# Substitutions in a minibinder against a Hydrocarboniphaga DNA transformation protein

The target is the DNA transformation protein from *Hydrocarboniphaga*, possibly a single domain of it.

Target sequence: MSTPESGALVARFRELLAADLGPIDTRRAYGAHGLYRAGLMIGLVQDGVLYLKADEQSRASFAEAGLEAFQYGSSPQRRVRLSYFKAPPRLLDDRDEATVWAQRACEAALRTRPANRRI

Starting binder sequence: SSFGYDPPGYLAELNEEDQKKGLKMLAYLLEKDEKKYYEFMRELDKLYKAGDIERRKKVIKEGIKEYEKAIQ

Modelled complex:
Amino acid sequence: MSTPESGALVARFRELLAADLGPIDTRRAYGAHGLYRAGLMIGLVQDGVLYLKADEQSRASFAEAGLEAFQYGSSPQRRVRLSYFKAPPRLLDDRDEATVWAQRACEAALRTRPANRRI
Amino acid sequence: SSFGYDPPGYLAELNEEDQKKGLKMLAYLLEKDEKKYYEFMRELDKLYKAGDIERRKKVIKEGIKEYEKAIQ
Repeated sequence: MSTPESGALVARFRELLAADLGPIDTRRAYGAHGLYRAGLMIGLVQDGVLYLKADEQSRASFAEAGLEAFQYGSSPQRRVRLSYFKAPPRLLDDRDEATVWAQRACEAALRTRPANRRI
Repeated sequence: SSFGYDPPGYLAELNEEDQKKGLKMLAYLLEKDEKKYYEFMRELDKLYKAGDIERRKKVIKEGIKEYEKAIQ
């Protein structure tokens, strides 16, 4: 469900990172607020929590920080893990750190993009 | 070597309602038949990397229909 905290977080992400990443679009996806750069989903916000796109190369950075993947499912043993991980707490309080993590998400999205997005 | 499977990428062109149904179907399949789940993931990943959006959407919608029958 969308919450006031989620909407504020989306707005802050866009405001903070547009200068470094260019325009960031938003739309509903997977019951959450999807965050898109150049047509690629780089993150999502659900219930006031920001998640960032990861891939095999970048997931170690999330694991070192103890950050969990977004999961979907009713059974604790059998949940579909998505390729989005919680962002570090209070990430958007520090523009330089937010830029590092957001660029990492963009690079993961580029490395995993479908063939029809390669030009 | 590539990262594992990417269900958000596979579901991306569906509307929000079908994206939610898709995630429910995948979670159900993983719980009930892990072998078939991974066979399905391989097929979706192949279609995703090929850019075959319409076939991927069709395969997903058929999977959702079968899931909905299974839980009736």

All structures and changes in binding described here are computed predictions, not measurements.

## Binder helices 2 and 4

Trial 1, Leu23→Ile + Leu30→Met, is predicted to impair binding relative to the starting design, which remains the incumbent. In helix 2, binder Leu23 lies against target Tyr30 and Tyr72, and binder Leu30 against target Arg78 and Val80. The variant cannot be placed reliably on the target. Both replacements are hydrophobic, so shape may matter, but their effects cannot be separated.

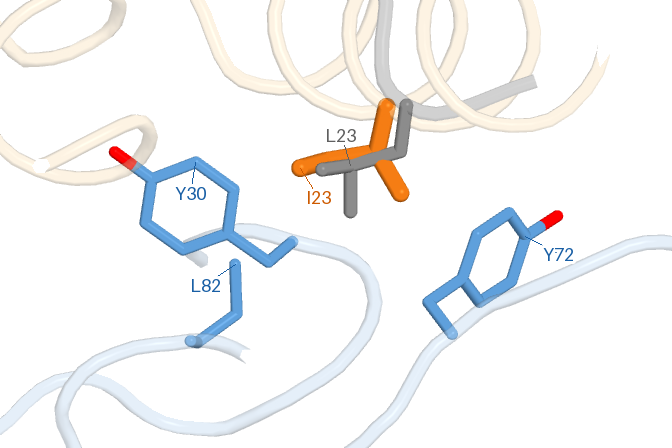
Leu23→Ile beside target Tyr30, Tyr72 and Leu82, with the old side chain gray, the new one orange and target residues blue. Dashes in these pictures mark polar contacts in a single prediction; the text goes by what most predictions agree on, which may be fewer bonds.

In trial 2, Leu30→Trp alone is expected to hurt binding and is dropped. No dependable binding position emerges. The indole ring may be too bulky for the space that leucine occupies against target Arg78 and Val80.

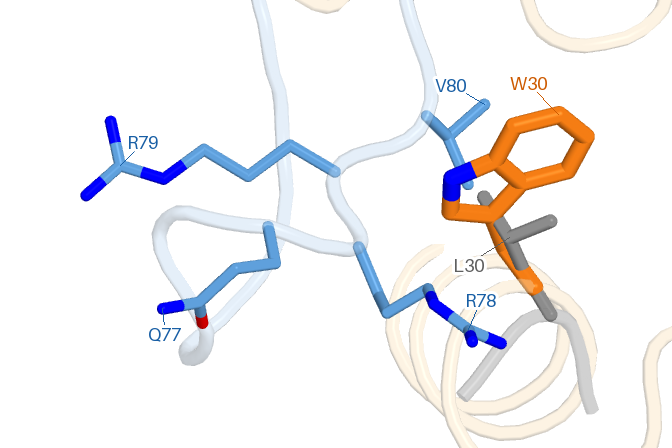
Leu30→Trp laid onto the incumbent's pose, near target Arg78, Arg79 and Val80.

Trial 3 makes Lys57→Met in helix 4, which is predicted to improve binding and gives a new incumbent. Neither side chain touches the target consistently. Elsewhere, binder Glu16 gains contact with target Ala29 and binder Lys20 with target Tyr30 and Gly31, while binder Glu31 loses its packing against target Arg78. The benefit may be indirect, perhaps through how the binder's helices settle together.

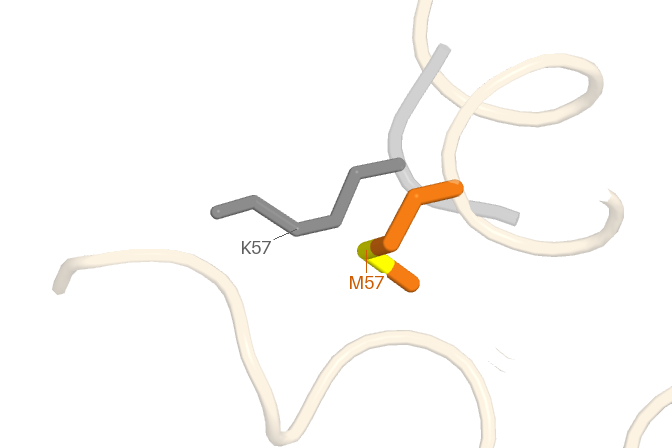
Lys57→Met, with no target residue close enough to draw.

## The target's Tyr30 and Tyr72 loops

Trial 4, Pro8→Val + Tyr37→Phe, is expected to help binding greatly, and both substitutions are carried forward. In helix 1, Val8 keeps proline's backbone hydrogen bond to target Tyr30 and its packing against target Tyr30, Leu82 and Tyr84, and also reaches target Met41. In helix 3, Phe37 rests against target Val80, which the tyrosine only grazes. Binder Ala12 regains a backbone hydrogen bond to target Tyr30. Both substitutions plausibly improve the fit to nonpolar surfaces, but neither can be credited alone.

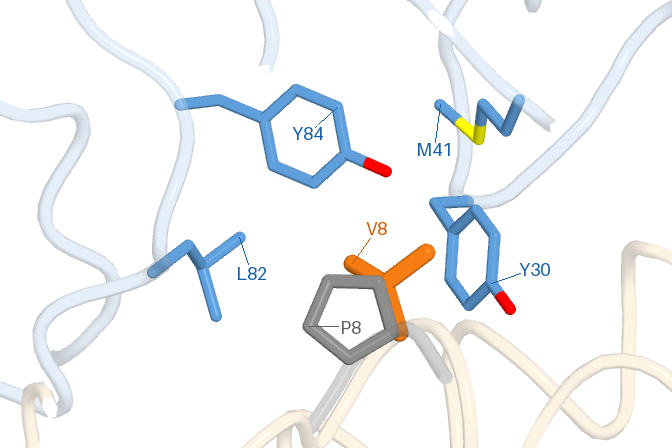
Pro8→Val among target Tyr30, Met41, Leu82 and Tyr84.

Trial 5 combines Asp6→Glu + Glu16→His + Leu26→Val and is predicted to improve binding, so all three enter the incumbent. Binder Glu6 keeps the salt bridge to target Lys53 and recovers a hydrogen bond to target Ser83 seen in the starting design. In helix 2, His16 gives up the salt bridge to target Arg28, keeps the hydrogen bond to the Gly31 backbone, and extends its packing from target Arg28 and Ala29 to Tyr30 and Gly31.

Binder position 26 only brushes target Val80 before and after, and binder Ile53 regains contact with target Asn116. Glutamate's longer reach and histidine's flat ring are both plausible contributors, though neither is isolated.

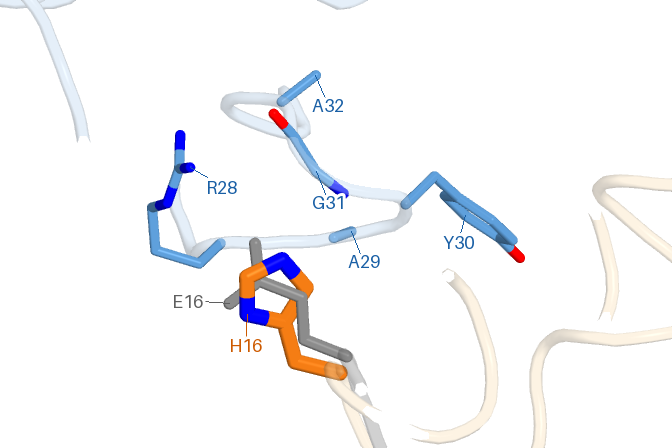
Glu16→His beside target Arg28, Ala29, Tyr30 and Gly31.

In trial 6, Phe3→Asn + Lys20→Thr + Phe37→Met is expected to hurt binding severely and is discarded. In the incumbent, Phe3 lies across target Asp55, Glu56, Arg59, Ser83 and Phe85. Binder Lys20 meets target Tyr30 and Gly31, and binder Phe37 meets target Val80. The variant yields no trustworthy complex, so the loss cannot be traced to one site.

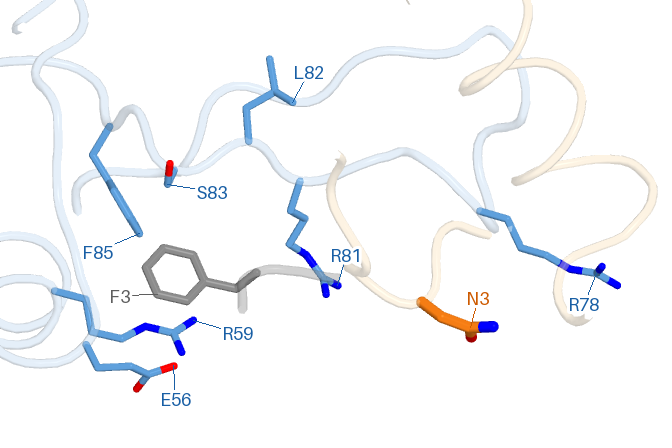
Phe3→Asn laid onto the incumbent's pose, near target Glu56, Arg59, Ser83 and Phe85.

Trial 7, Ala12→Ser in helix 1, leaves predicted binding about the same and is not kept. Ser12 makes a backbone hydrogen bond to target Tyr30, which the incumbent's alanine hardly touches. Alanine makes such a bond in earlier designs, so serine probably offers little new.

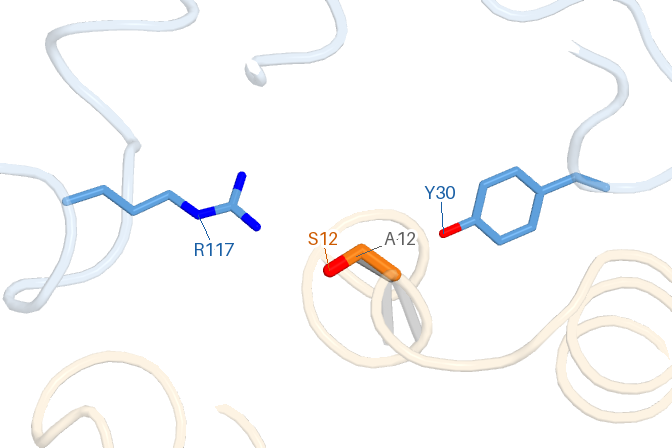
Ala12→Ser with target Tyr30 and Arg117.

Ala27→Ser in helix 2, trial 8, is expected to make little difference, and alanine stays. Either residue sits against target Tyr72, although binder Lys24 loses its contact with that ring in the variant. The site appears to accept a small side chain with or without a hydroxyl.

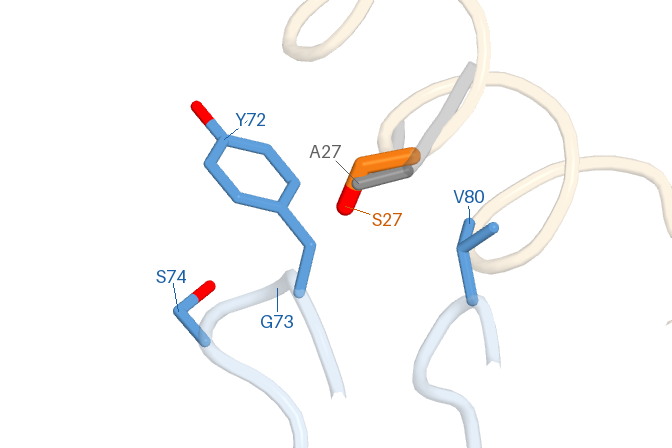
Ala27→Ser near target Tyr72, Gly73, Ser74 and Val80.

## The binder's N-terminal segment

Trial 9, Glu6→Asn, is predicted to impair binding sharply, so glutamate is retained. From the binder's N-terminal loop, Glu6 forms a salt bridge with target Lys53 and a hydrogen bond with target Ser83, whereas asparagine scarcely reaches either. Aspartate, similar in size to asparagine, holds the salt bridge in earlier designs. This suggests that the lost charge matters, perhaps along with the shorter reach.

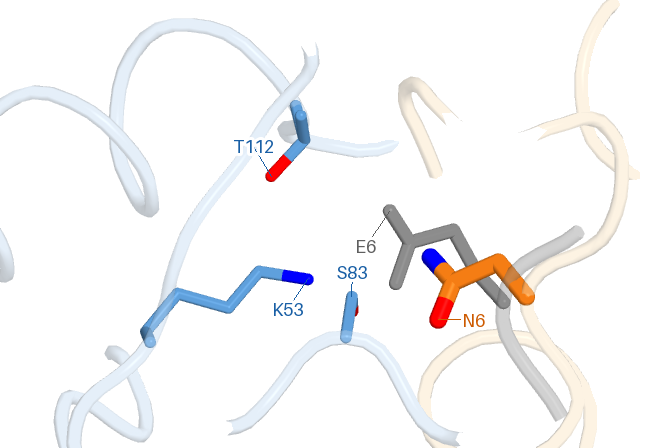
Glu6→Asn with target Lys53, Ser83 and Thr112.

In trial 10, Phe3→Tyr + Tyr48→Ile is expected to hurt binding greatly and is set aside. The first substitution adds a hydroxyl to the ring lying near target Glu56 and Arg59. The second removes the helix 3 ring that rests on target Pro114, a pairing that is often favorable. The variant's placement is uncertain, and either change could be responsible.

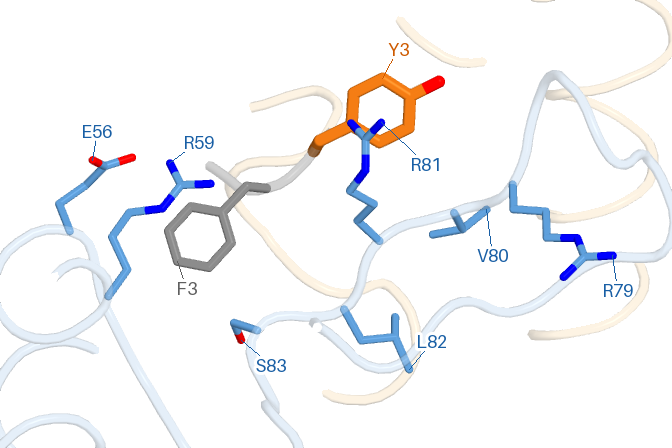
Phe3→Tyr laid onto the incumbent's pose, near target Glu56, Arg59 and Ser83.

Trial 11, Pro7→Glu + His16→Gln, is predicted to impair binding heavily, and the incumbent stands. Binder Pro7 touches target Leu82 from the start of helix 1, and binder His16 covers target Arg28 through Gly31. No reliable complex is obtained for the variant. A charge beside the nonpolar leucine, the loss of proline's rigidity or the loss of the histidine ring could each contribute.

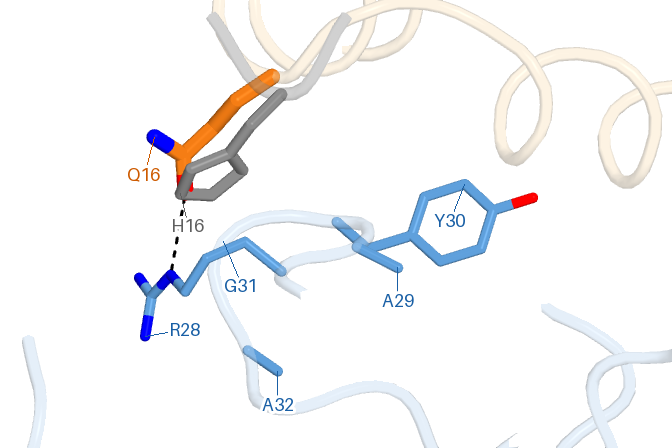
His16→Gln beside target Arg28, Ala29, Tyr30 and Gly31.

## The surface around target Tyr30 and Met41

Trial 12 pairs Val8→Met + Leu23→Phe, which is expected to hurt binding and is not adopted. Met8 keeps the backbone hydrogen bond and newly reaches target Leu44 and Phe70, but leaves target Leu82. Binder Phe23 picks up that leucine while staying against target Tyr30 and Tyr72, and binder Lys24 loses target Tyr72. The wider contacts do not explain the result, although two enlarged side chains might crowd this surface.

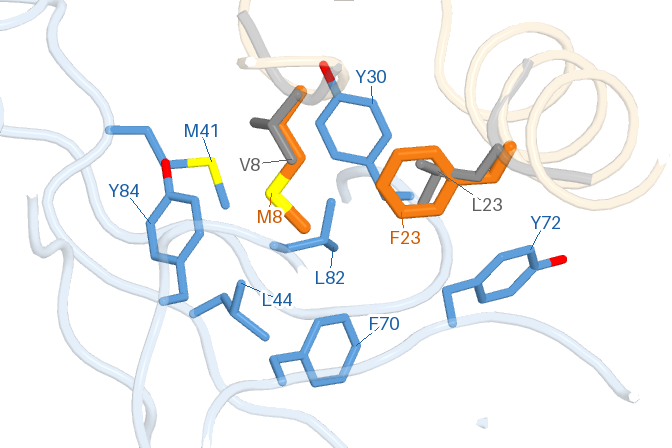
Val8→Met + Leu23→Phe among target Tyr30, Met41, Leu44, Phe70, Tyr72, Leu82 and Tyr84.

In trial 13, Lys20→Arg + Phe37→Met is predicted to impair binding severely and is rejected. The variant has no well-defined position, leaving unknown what replaces the contacts of binder Lys20 with target Tyr30 and Gly31, and of binder Phe37 with target Val80. Trial 6 shares Phe37→Met, which casts suspicion on it, but both trials also alter Lys20.

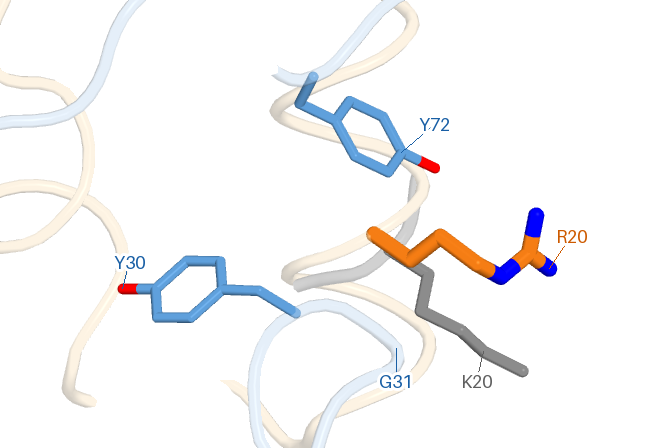
Lys20→Arg near target Tyr30, Gly31 and Tyr72.

With Val8→Phe, trial 14, binding is expected to stay about level, and valine remains. The ring keeps valine's contacts and adds target Leu44 and Phe70. Binder Phe3 gains target Ala54, but binder Leu23 loses target Tyr30 and binder Ile53 loses target Asn116. Gains and losses may cancel. Bulk at position 8 alone therefore seems unlikely to explain trial 12.

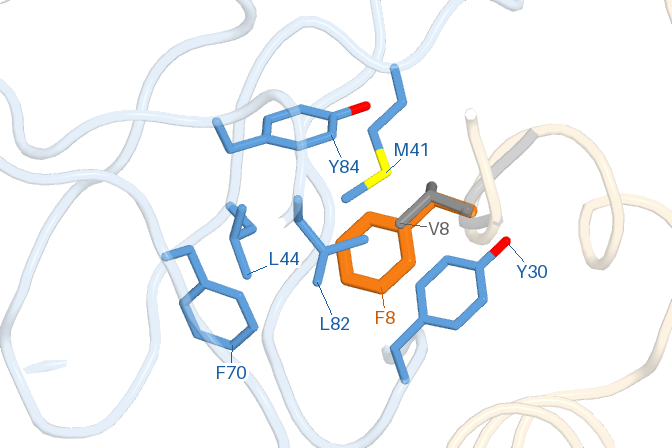
Val8→Phe among target Tyr30, Met41, Leu44, Phe70, Leu82 and Tyr84.

## The target's C-terminal loop and Asp55–Arg59 stretch

Trial 15, Lys49→Asp in helix 3, is expected to hurt binding greatly, so lysine stays. Lys49 only skims target Ala115, and the variant cannot be positioned with confidence, so the contacts do not account for the loss. The charge reversal or aspartate's poor helix-forming tendency might disturb the binder itself.

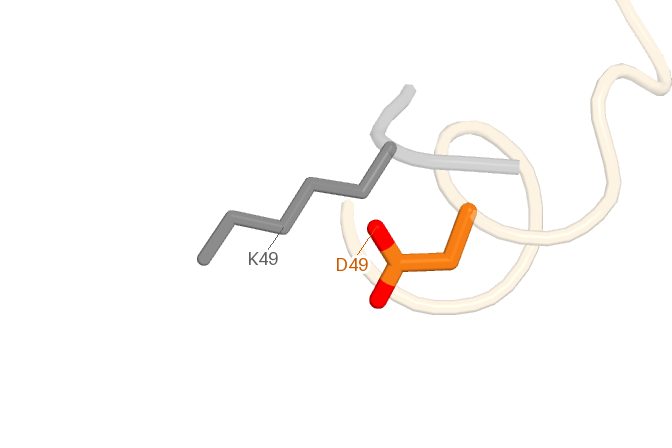
Lys49→Asp laid onto the incumbent's pose, with no target residue close enough to draw.

In trial 16, Ile53→Thr in helix 4 is predicted to have little effect and is not carried forward. Threonine loses isoleucine's contact with target Asn116. Binder Tyr48 gains target Arg113, while binder Pro7 loses target Leu82. The Asn116 contact, which comes and goes between designs, seems to contribute little.

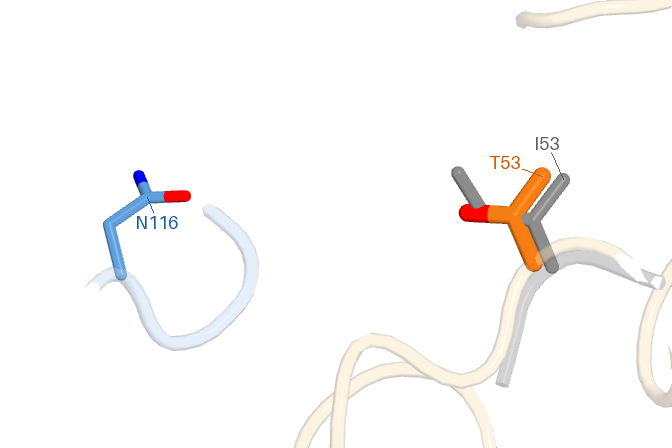
Ile53→Thr beside target Asn116.

Trial 17, Phe3→Asp, leaves predicted binding essentially unchanged, and the incumbent is kept. Phenylalanine's packing across target Asp55, Glu56, Arg59, Ser83 and Phe85 shrinks to a glancing touch on Arg59, and binder Pro7 loses target Leu82. The ring thus appears dispensable. The losses in trials 6 and 10 may stem from the accompanying substitutions, although effects specific to asparagine or tyrosine are not excluded.

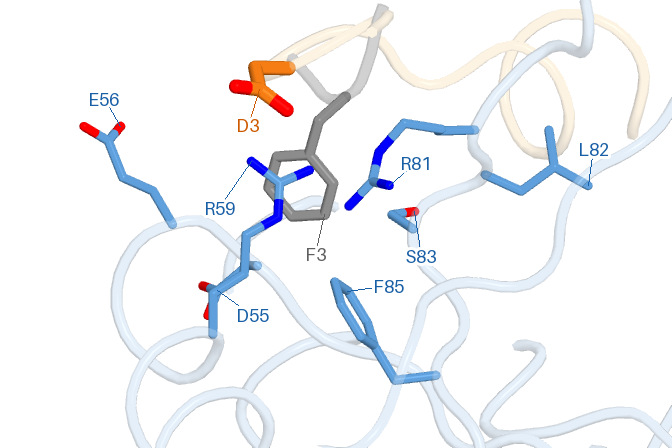
Phe3→Asp near target Asp55, Glu56, Arg59, Ser83 and Phe85.

## The whole interface

The best design is the incumbent from trial 5, carrying Asp6→Glu + Pro8→Val + Glu16→His + Leu26→Val + Tyr37→Phe + Lys57→Met. It is predicted to bind far better than the starting design, and its interface is modelled with confidence.

Final binder sequence: SSFGYEPVGYLAELNHEDQKKGLKMVAYLLEKDEKKFYEFMRELDKLYKAGDIERRMKVIKEGIKEYEKAIQ

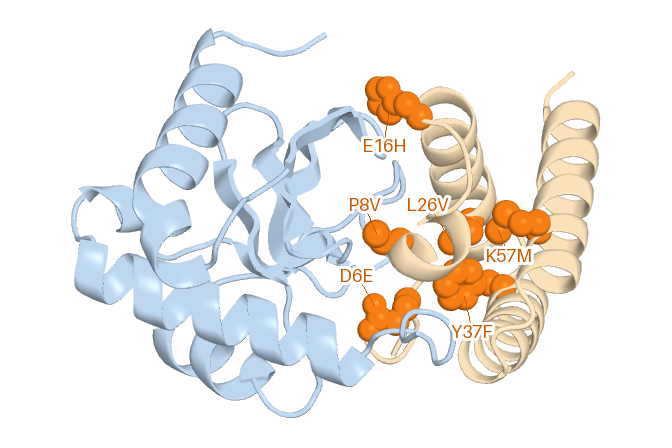
The final complex, with the target pale blue, the binder pale orange and side chains that differ from the start as orange spheres.

The predictions favor a binder that surrounds target Tyr30 and covers the nearby nonpolar surface. At binder position 8, valine suffices and phenylalanine does about as well. His16, Lys20 and Leu23 line the same target loop, and binder Phe37 and Tyr48 cover target Val80 and Pro114 respectively, though support for these five comes only from combined substitutions. Single substitutions give firmer support to an acidic residue at position 6 facing target Lys53, leucine over tryptophan at position 30, and methionine over lysine at position 57, away from the interface.

The predictions argue against asparagine at binder position 6 and aspartate at 49 and, less certainly, against methionine at 37 or replacing Pro7 or Leu23. Positions 3, 12, 27 and 53 each tolerate a small polar or charged replacement, without gain. Extra contacts alone do not reliably raise predicted binding, so the priorities are the Lys53 salt bridge and a close fit around target Tyr30 and Val80.